Designing an antibody against a Bacillus DUF1659 protein

The target is a DUF1659 domain-containing protein from Bacillus, or possibly one domain of it. The site spans strand and loop residues between N14 and Y27, a helix running through Y45 to S53, and the loop and strand from T55 to K63.

Target sequence: MATAIMSSSRLMINYEIGMDGEGNPLYKLKSYPNVKEAATADQLYQVAQALASLTNYSLSSVKRNDVSDLI

The binder is an antibody Fv with a heavy chain (HC) and a light chain (LC), each numbered sequentially.

Starting design: VH: DVQLVESGGGLVQPGGSRKLSCAASGFTFSVYKMHWVRQAPEMGLEWVAYILGGGNNKYYGDTVKGRFTISRDNPKNTLFLQMTSLRSEDTAMYYCARTRITLGGPGGAMDYWGQGTSVTVSS VL: NIMLTQSPSSLAVSAGERVTMSCKSTQSLFRKSDGKNQLAWYQQKPGQSPKLLIYWASTRDSGVPDRFTGSGSGTDFTLTINSVQPEDLAVYYCHQHKKLHTFGGGTKLEIK

Backbone model:
């Protein structure tokens, strides 16, 4: 029976930064490594809002990207 | 609770000007993309404009471009629509709306709307 | 510029019946970067502001009853109400946000 051990965790913040000449929104993705396994969605969302508030962009989405080793 | 409250509507003559306000509460206003959407009497919805969180990126629908200016005052949690060169076809209920933020991917749907403020352009 | 056409423009049904309404776009609403169709559905009851029902074409917003189902992709989208209730009397709008923002003309649902 295999078990999963988290090997990395990243906070991914997607900002809307503008629009191209054809009306498509433009995005910028920022990635922050070394997220603790115990970090909660609420904690990560609060961090994302704090970081977004320091920019001229809009917060478009927030996600957590986790990778696990199977052993 | 998220709340959006529009104000500043009323009767205006053609060619006139009016500034609408939207007071926001219950969320971190400065990180949200905000919209104005209007609805003429007995008609459907028409997107008017949106503004990104920082207030520097503004985009307009073709029918209002050059006549309307969207703006925001983030310290006061207030969204604005400055209307000029008003025409009878600008008669509508004006709603402010916020863009949904998602935890899994880009959002674009408008998850909260105010009650609207009415603008009537008539002589 | 993306146009949305809703059909029918109006319909009347009895409570408990199944209702299907269509929204067609002039261009695909699929955004490759997020793998989602940029299409939302709103309900507007008489005298009220619009309320979000469905986003990403098929995902119900929180608190929306299971009888509301969004489906479709690309250019063809459908809102289905499986067993219409009296309180579902409203105009239903589709909305694209792939390029700027466009609303469909609406489908008015009446209950006999």
């Amino acid at each position: 029976m295999a078990t999963a051990i988290m090997s990395s965790s990243r906070l991914m913040i997607n900002y809307e930064i503008g629009m191209d000449g054809e009306g498509n929104p433009l995005y910028k993705l920022k990635s922050y490594p070394n997220v603790k396994e115990a970090a909660t969605a609420d904690q990560l969302y609060q961090v994302a809002q704090a970081l977004a508030s320091l920019t001229n962009y809009s917060l478009s989405s927030v996600k957590r990207n986790d990778v696990s080793d199977l052993i | 609770d998220v709340q959006l409250v529009e104000s500043g509507g009323g009767l205006v003559q053609p060619g006139g000007s009016r500034k609408l306000s939207c007071a926001a509460s219950g969320f971190t206003f400065s990180v949200y993309k905000m919209h104005w959407v209007r609805q003429a009497p007995e008609m459907g919805l028409e997107w008017v404009a949106y503004i990104l969180g920082g207030g520097n990126n503004k985009y307009y629908g073709d029918t209002v471009k050059g006549r309307f200016t969207i703006s925001r005052d983030n310290p006061k949690n207030t969204l604005f629509l400055q209307m000029t060169s008003l025409r009878s076809e600008d008669t509508a209920m004006y709603y402010c709306a916020r863009t949904r933020i998602t935890l899994g991917g880009p959002g674009g749907a408008m998850d909260y709307w105010g009650q609207g403020t009415s603008v009537t352009v008539s002589s | 510029n993306i146009m949305l056409t809703q059909s029918p423009s109006s319909l009347a049904v009895s409570a408990g019946e199944r209702v299907t309404m269509s929204c067609k776009s002039t261009q695909s609403l699929f955004r490759k970067s997020d793998g989602k169709n940029q299409l939302a559905w709103y309900q507007q009851k008489p005298g009220q502001s619009p309320k979000l029902l469905i986003y990403w074409a098929s995902t119900r917003d929180s608190g929306v009853p299971d009888r509301f189902t969004g489906s479709g992709s690309g250019t063809d989208f459908t809102l289905t109400i499986n067993s219409v209730q009296p309180e579902d009397l409203a105009v239903y709008y589709c909305h694209q946000h792939k390029k700027l923002h466009t609303f469909g003309g609406g489908t008015k649902l009446e209950i006999k």

All structures and binding outcomes here are computed estimates, and none has been measured. Each variant is made from the running best and compared with it.

1. Problem: What's the likely effect of K to E at HC position 33 with Y to W at HC position 50?

Solution: Likely a loss in binding. HC K33 forms a salt bridge with target E16, and HC Y50 rests against target M19. The variant yields no reliable pose, so its contacts are unknown. Glutamate may repel E16, though the bulkier tryptophan could also contribute.

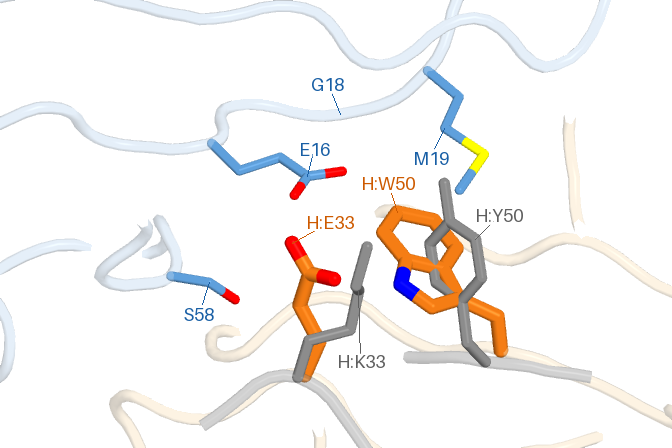
HC K33E and Y50W, with old side chains gray, new ones orange, and target E16, G18, M19 and S58 blue. These views use one predicted model apiece and draw its polar contacts as dashes; some don't hold up in repeat predictions, and the text doesn't count them.

2. Problem: Suppose G to M at HC position 53 and G to R at HC position 54 were introduced. What would happen to binding?

Solution: It would probably weaken greatly. These CDR-H2 glycines hydrogen-bond through their backbones to target S58 and N56, respectively. The variant cannot be placed with confidence; long side chains may prevent such a close approach.

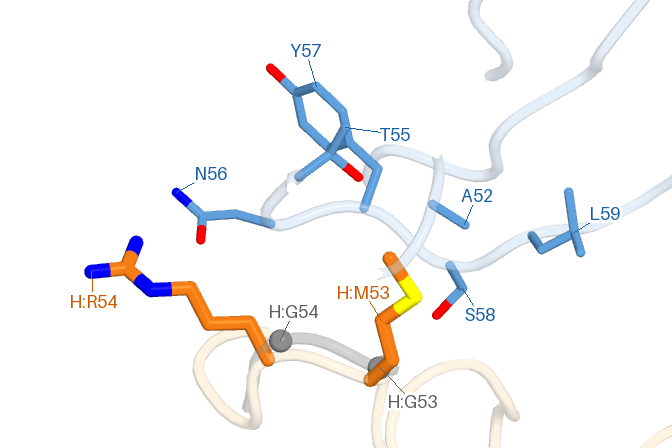
HC G53M and G54R with target A52 and T55 through L59.

3. Problem: Does a variant with L to M at HC position 103 and L to V at LC position 100 gain or lose affinity?

Solution: It is predicted to gain affinity. In CDR-L3, valine keeps leucine's packing on target M19 and backbone bond to target G23, and adds packing on G23. HC residue 103 only grazes the target before and after. A snugger valine fit is plausible, though neither substitution is tested alone. This becomes the running best.

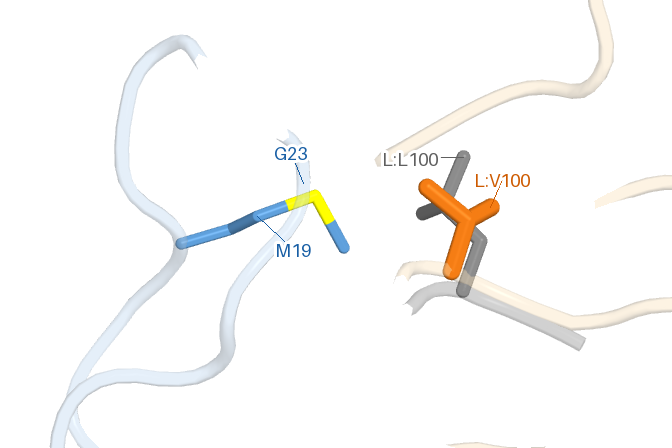
LC L100V with target M19 and G23.

4. Problem: Tell me if K to Y at HC position 33, T to H at HC position 102 and K to T at LC position 99 together compromise binding.

Solution: Yes, predicted binding is severely compromised. HC K33 pairs with target E16, HC T102 bonds backbone to backbone with target S60, and LC K99 lies against target G23 and N24. No dependable pose emerges. Tyrosine cannot form the salt bridge, which is one possible cause.

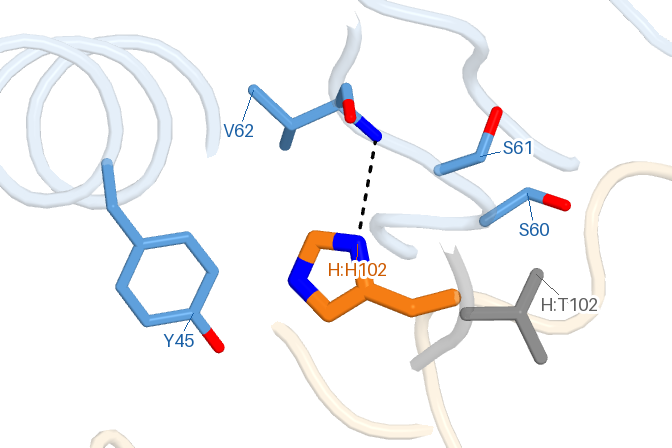
HC T102H with target Y45, S60, S61 and V62.

5. Problem: What would you expect from Y to G at HC position 32 with R to P at HC position 100?

Solution: Expect weaker binding, likely. Both positions only brush the target before and after. Some contacts appear elsewhere, but HC T102 loses its backbone bond to target S60 and HC P106 leaves target Y27. Flexible glycine and constrained proline may reshape the loops.

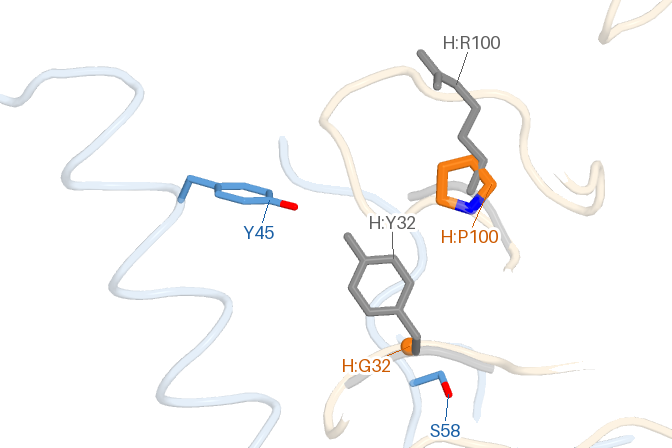
HC Y32G and R100P with target Y45 and S58.

6. Problem: What's the likely effect of L to Y at HC position 52, N to H at HC position 57 and T to H at HC position 102?

Solution: Likely a large loss in binding. HC L52 sits against target E16 and I17, HC N57 skims target I17 and N56, and HC T102 bonds to target S60. Three rings might crowd these strands, but without a trustworthy pose the cause stays open.

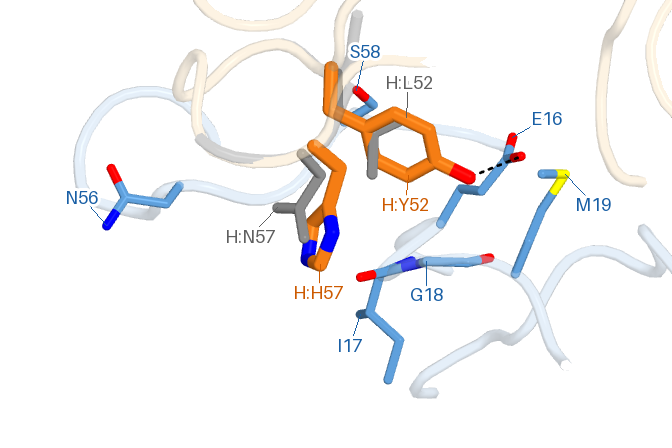
HC L52Y and N57H with target E16 through M19, N56 and S58.

7. Problem: Suppose V to F at HC position 31 and L to F at HC position 52 were introduced. What would happen to binding?

Solution: It would probably weaken. HC V31 nestles against target A52, S53 and L59 and bonds to the L59 backbone; phenylalanine packs only on Q49 and S53 and loses that bond. HC F52 reaches additional target residues, Y57 and S58, yet HC T28 and G53 lose their hydrogen bonds. The rings seem to displace their neighbours.

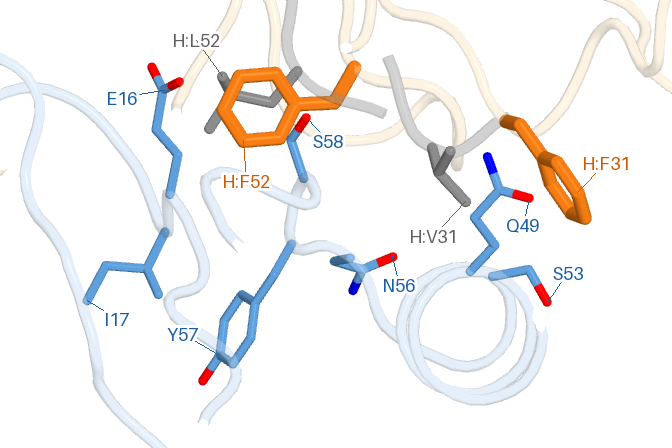
HC V31F and L52F with target E16, I17, Q49, S53 and N56 through S58.

8. Problem: Does a variant with Y to P at HC position 59, G to Q at HC position 104 and R to Y at LC position 31 gain or lose affinity?

Solution: It is predicted to lose affinity. HC Y59 covers target G18 and M19 and hydrogen-bonds to the M19 backbone; proline retains only the M19 packing. LC residue 31 comes off target P25, LC V100 loses target M19, and HC residue 104 remains marginal. A loosened grip around M19 may be responsible.

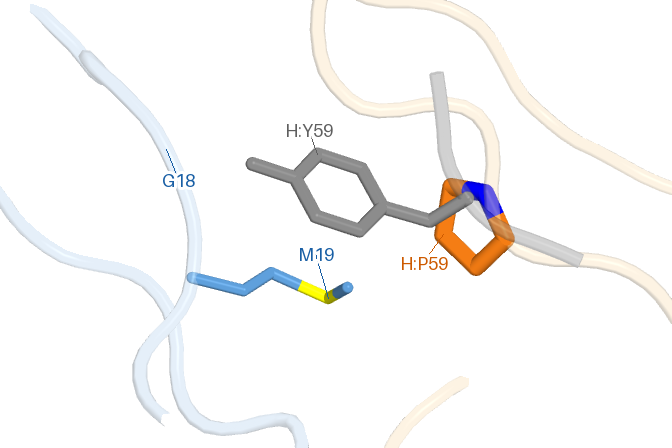
HC Y59P with target G18 and M19.

9. Problem: Tell me if Y to H at HC position 32 with G to S at HC position 105 compromises binding.

Solution: It doesn't; it is predicted to strengthen it. Both positions make only faint contact before and after. However, HC T102 gains a side-chain hydrogen bond to the target S60 backbone and HC G104 a backbone bond to target V62, although LC R31 leaves target P25. The benefit may be indirect, through a better-seated CDR-H3. This becomes the running best.

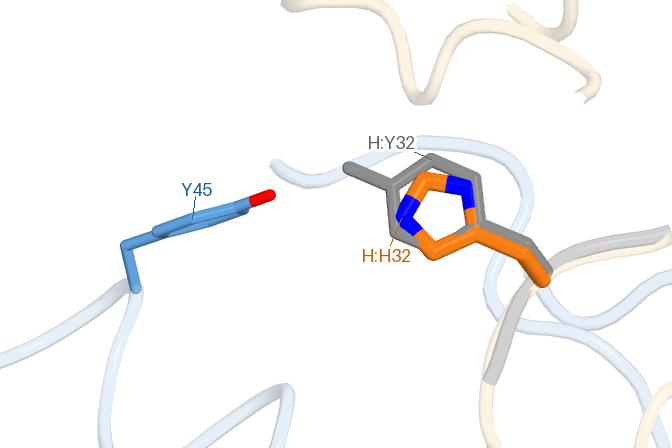
HC Y32H with target Y45.

10. Problem: What would you expect from G to F at HC position 53 with Y to F at HC position 59?

Solution: Expect much weaker binding, likely. HC G53 bonds to target S58, and HC Y59 to the target M19 backbone. No convincing pose results. Phenylalanine may be too large at 53, and at 59 it lacks the hydrogen-bonding hydroxyl.

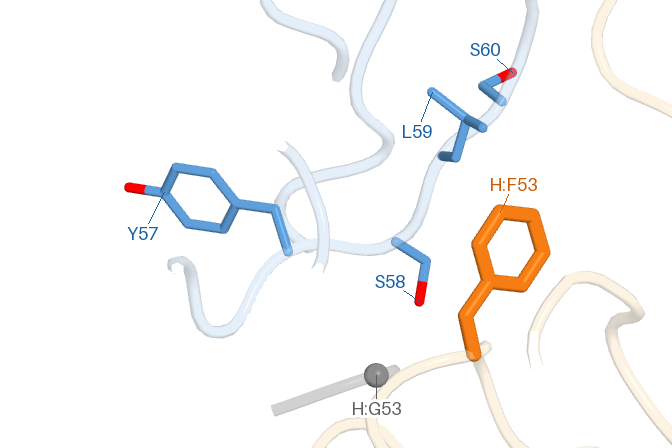
HC G53F with target Y57 through S60.

11. Problem: What's the likely effect of S to N at HC position 30, R to M at HC position 100 and D to V at LC position 34?

Solution: Likely a gain in binding. HC N30 packs against target S53, which serine only skims. HC M100 and LC V34 remain peripheral, near target S60 and Y27. Elsewhere, HC I101 settles against target Y45, while HC G107 and LC R31 gain hydrogen bonds to target S60 and N24. These small gains may add up. This becomes the running best.

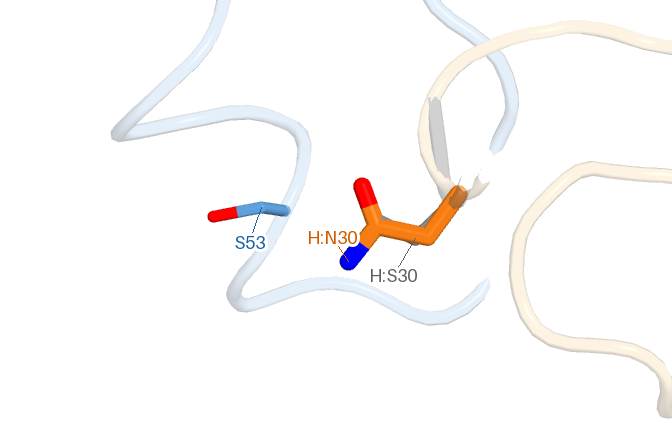
HC S30N with target S53.

12. Problem: Suppose T to I at HC position 102 and G to F at HC position 104 were introduced. What would happen to binding?

Solution: It would probably weaken sharply. HC T102 bonds to target S60 and V62; isoleucine keeps only the V62 bond. HC F104 trades glycine's bonds to target S61 and V62 for packing on target K63, and HC G107 releases S60. Hydrophobic bulk appears a poor substitute for this strand pairing.

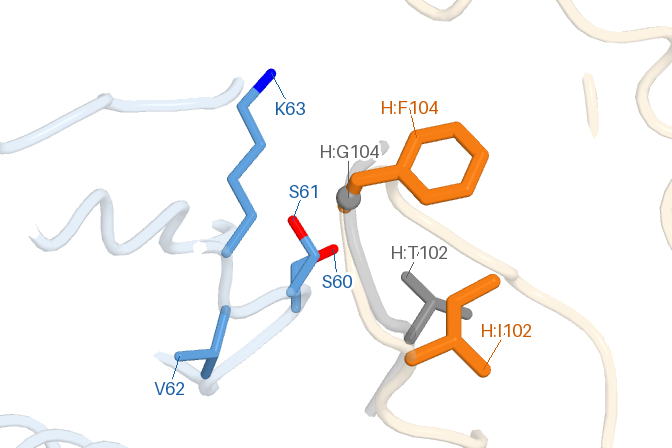
HC T102I and G104F with target S60 through K63.

13. Problem: Does a variant with T to R at HC position 102, P to Q at HC position 106 and R to M at LC position 31 gain or lose affinity?

Solution: It is predicted to lose much affinity. HC R102 makes none of threonine's bonds to target S60 and V62, and HC G104 and G107 each lose a bond. LC M31 gives up arginine's bond to target N24. HC Q106 still packs on target N14 and Y27, so the missing hydrogen bonds seem the likelier cause.

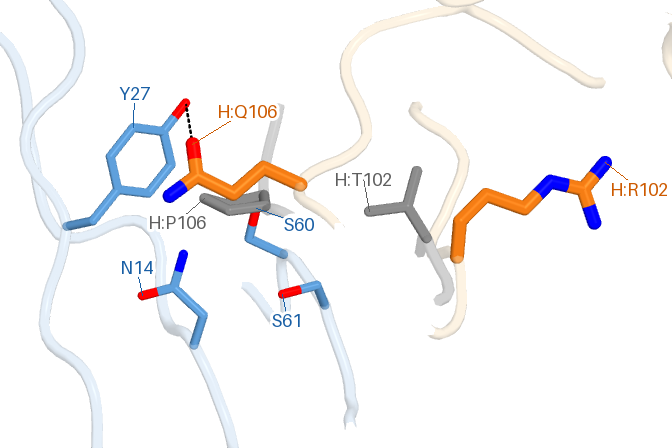
HC T102R and P106Q with target N14, Y27, S60 and S61.

14. Problem: Tell me if N to S at HC position 30 with V to Q at HC position 31 compromises binding.

Solution: Yes, badly, according to the prediction. Both positions lose their packing on target S53. HC Q31 keeps the target L59 backbone bond and adds a bond to the target Q49 backbone, but HC T28, N56 and T102 each lose a hydrogen bond. The longer glutamine may shift the binder.

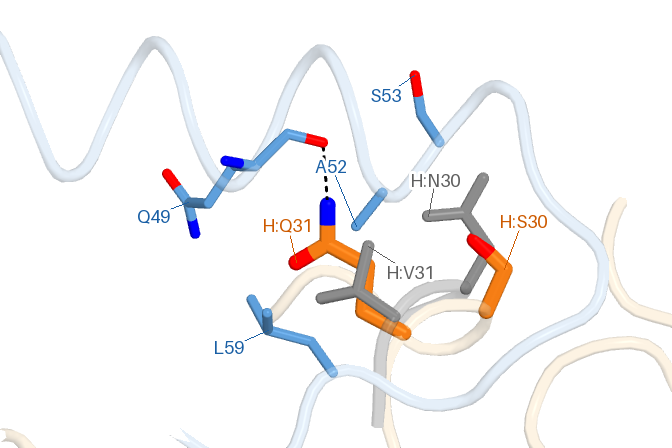
HC N30S and V31Q with target Q49, A52, S53 and L59.

15. Problem: What would you expect from N to G at HC position 30 with T to I at HC position 102?

Solution: Expect far weaker binding, likely. HC G30 loses contact with target S53. HC I102 keeps both backbone bonds to target S60 and V62 but lacks the hydroxyl that also binds S60, and HC G107 again releases S60. Backbone pairing alone may not suffice, though the two substitutions cannot be separated.

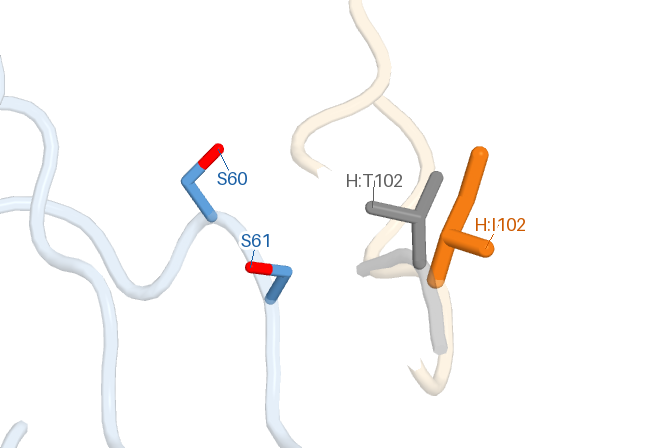
HC T102I with target S60 and S61.

The overall best is variant 11, predicted to bind far better than the start and modelled with a confident interface. It carries HC S30N, Y32H, R100M, L103M and G105S, plus LC D34V and L100V.

Final design: VH: DVQLVESGGGLVQPGGSRKLSCAASGFTFNVHKMHWVRQAPEMGLEWVAYILGGGNNKYYGDTVKGRFTISRDNPKNTLFLQMTSLRSEDTAMYYCARTMITMGSPGGAMDYWGQGTSVTVSS VL: NIMLTQSPSSLAVSAGERVTMSCKSTQSLFRKSVGKNQLAWYQQKPGQSPKLLIYWASTRDSGVPDRFTGSGSGTDFTLTINSVQPEDLAVYYCHQHKKVHTFGGGTKLEIK

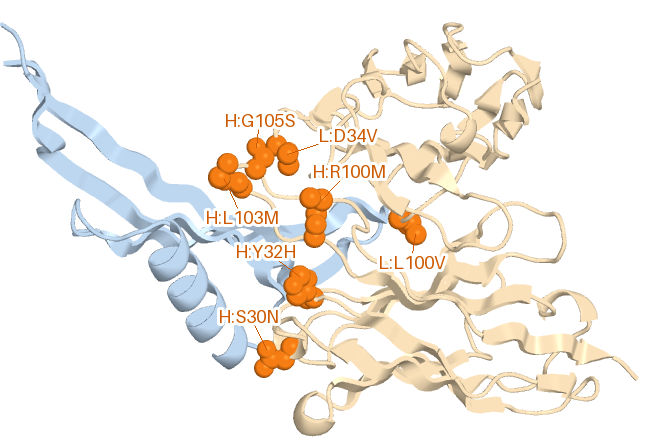
The final complex, with the target pale blue, the binder pale orange and side chains that differ from the start as orange spheres.

What does this target want? Because substitutions come in groups, preferences at single positions remain inferences. Along target N56 to V62, the predictions favor close backbone hydrogen bonding, with glycines at HC 53, 54, 104 and 107 and a small hydroxyl-bearing threonine at HC 102. At the helix, they favor asparagine at HC 30 and compact valine at HC 31, flanked by HC T28 bonding to target Q49 and HC I101 packing on target Y45 and L59. Target E16 suits the positive HC K33 and aliphatic HC L52, while the target M19 to P25 segment suits HC Y59 with its hydroxyl, a small hydrophobe at LC 100 and hydrogen-bonding LC R31.

The predictions disfavor removing the charge partner of target E16, adding bulk at HC 31, 52, 53, 54 or 104, and replacing HC T102. They leave more room for change at the interface's edge, as at HC 32, 100, 103 and 105, although glycine at 32 together with proline at 100 fares worse.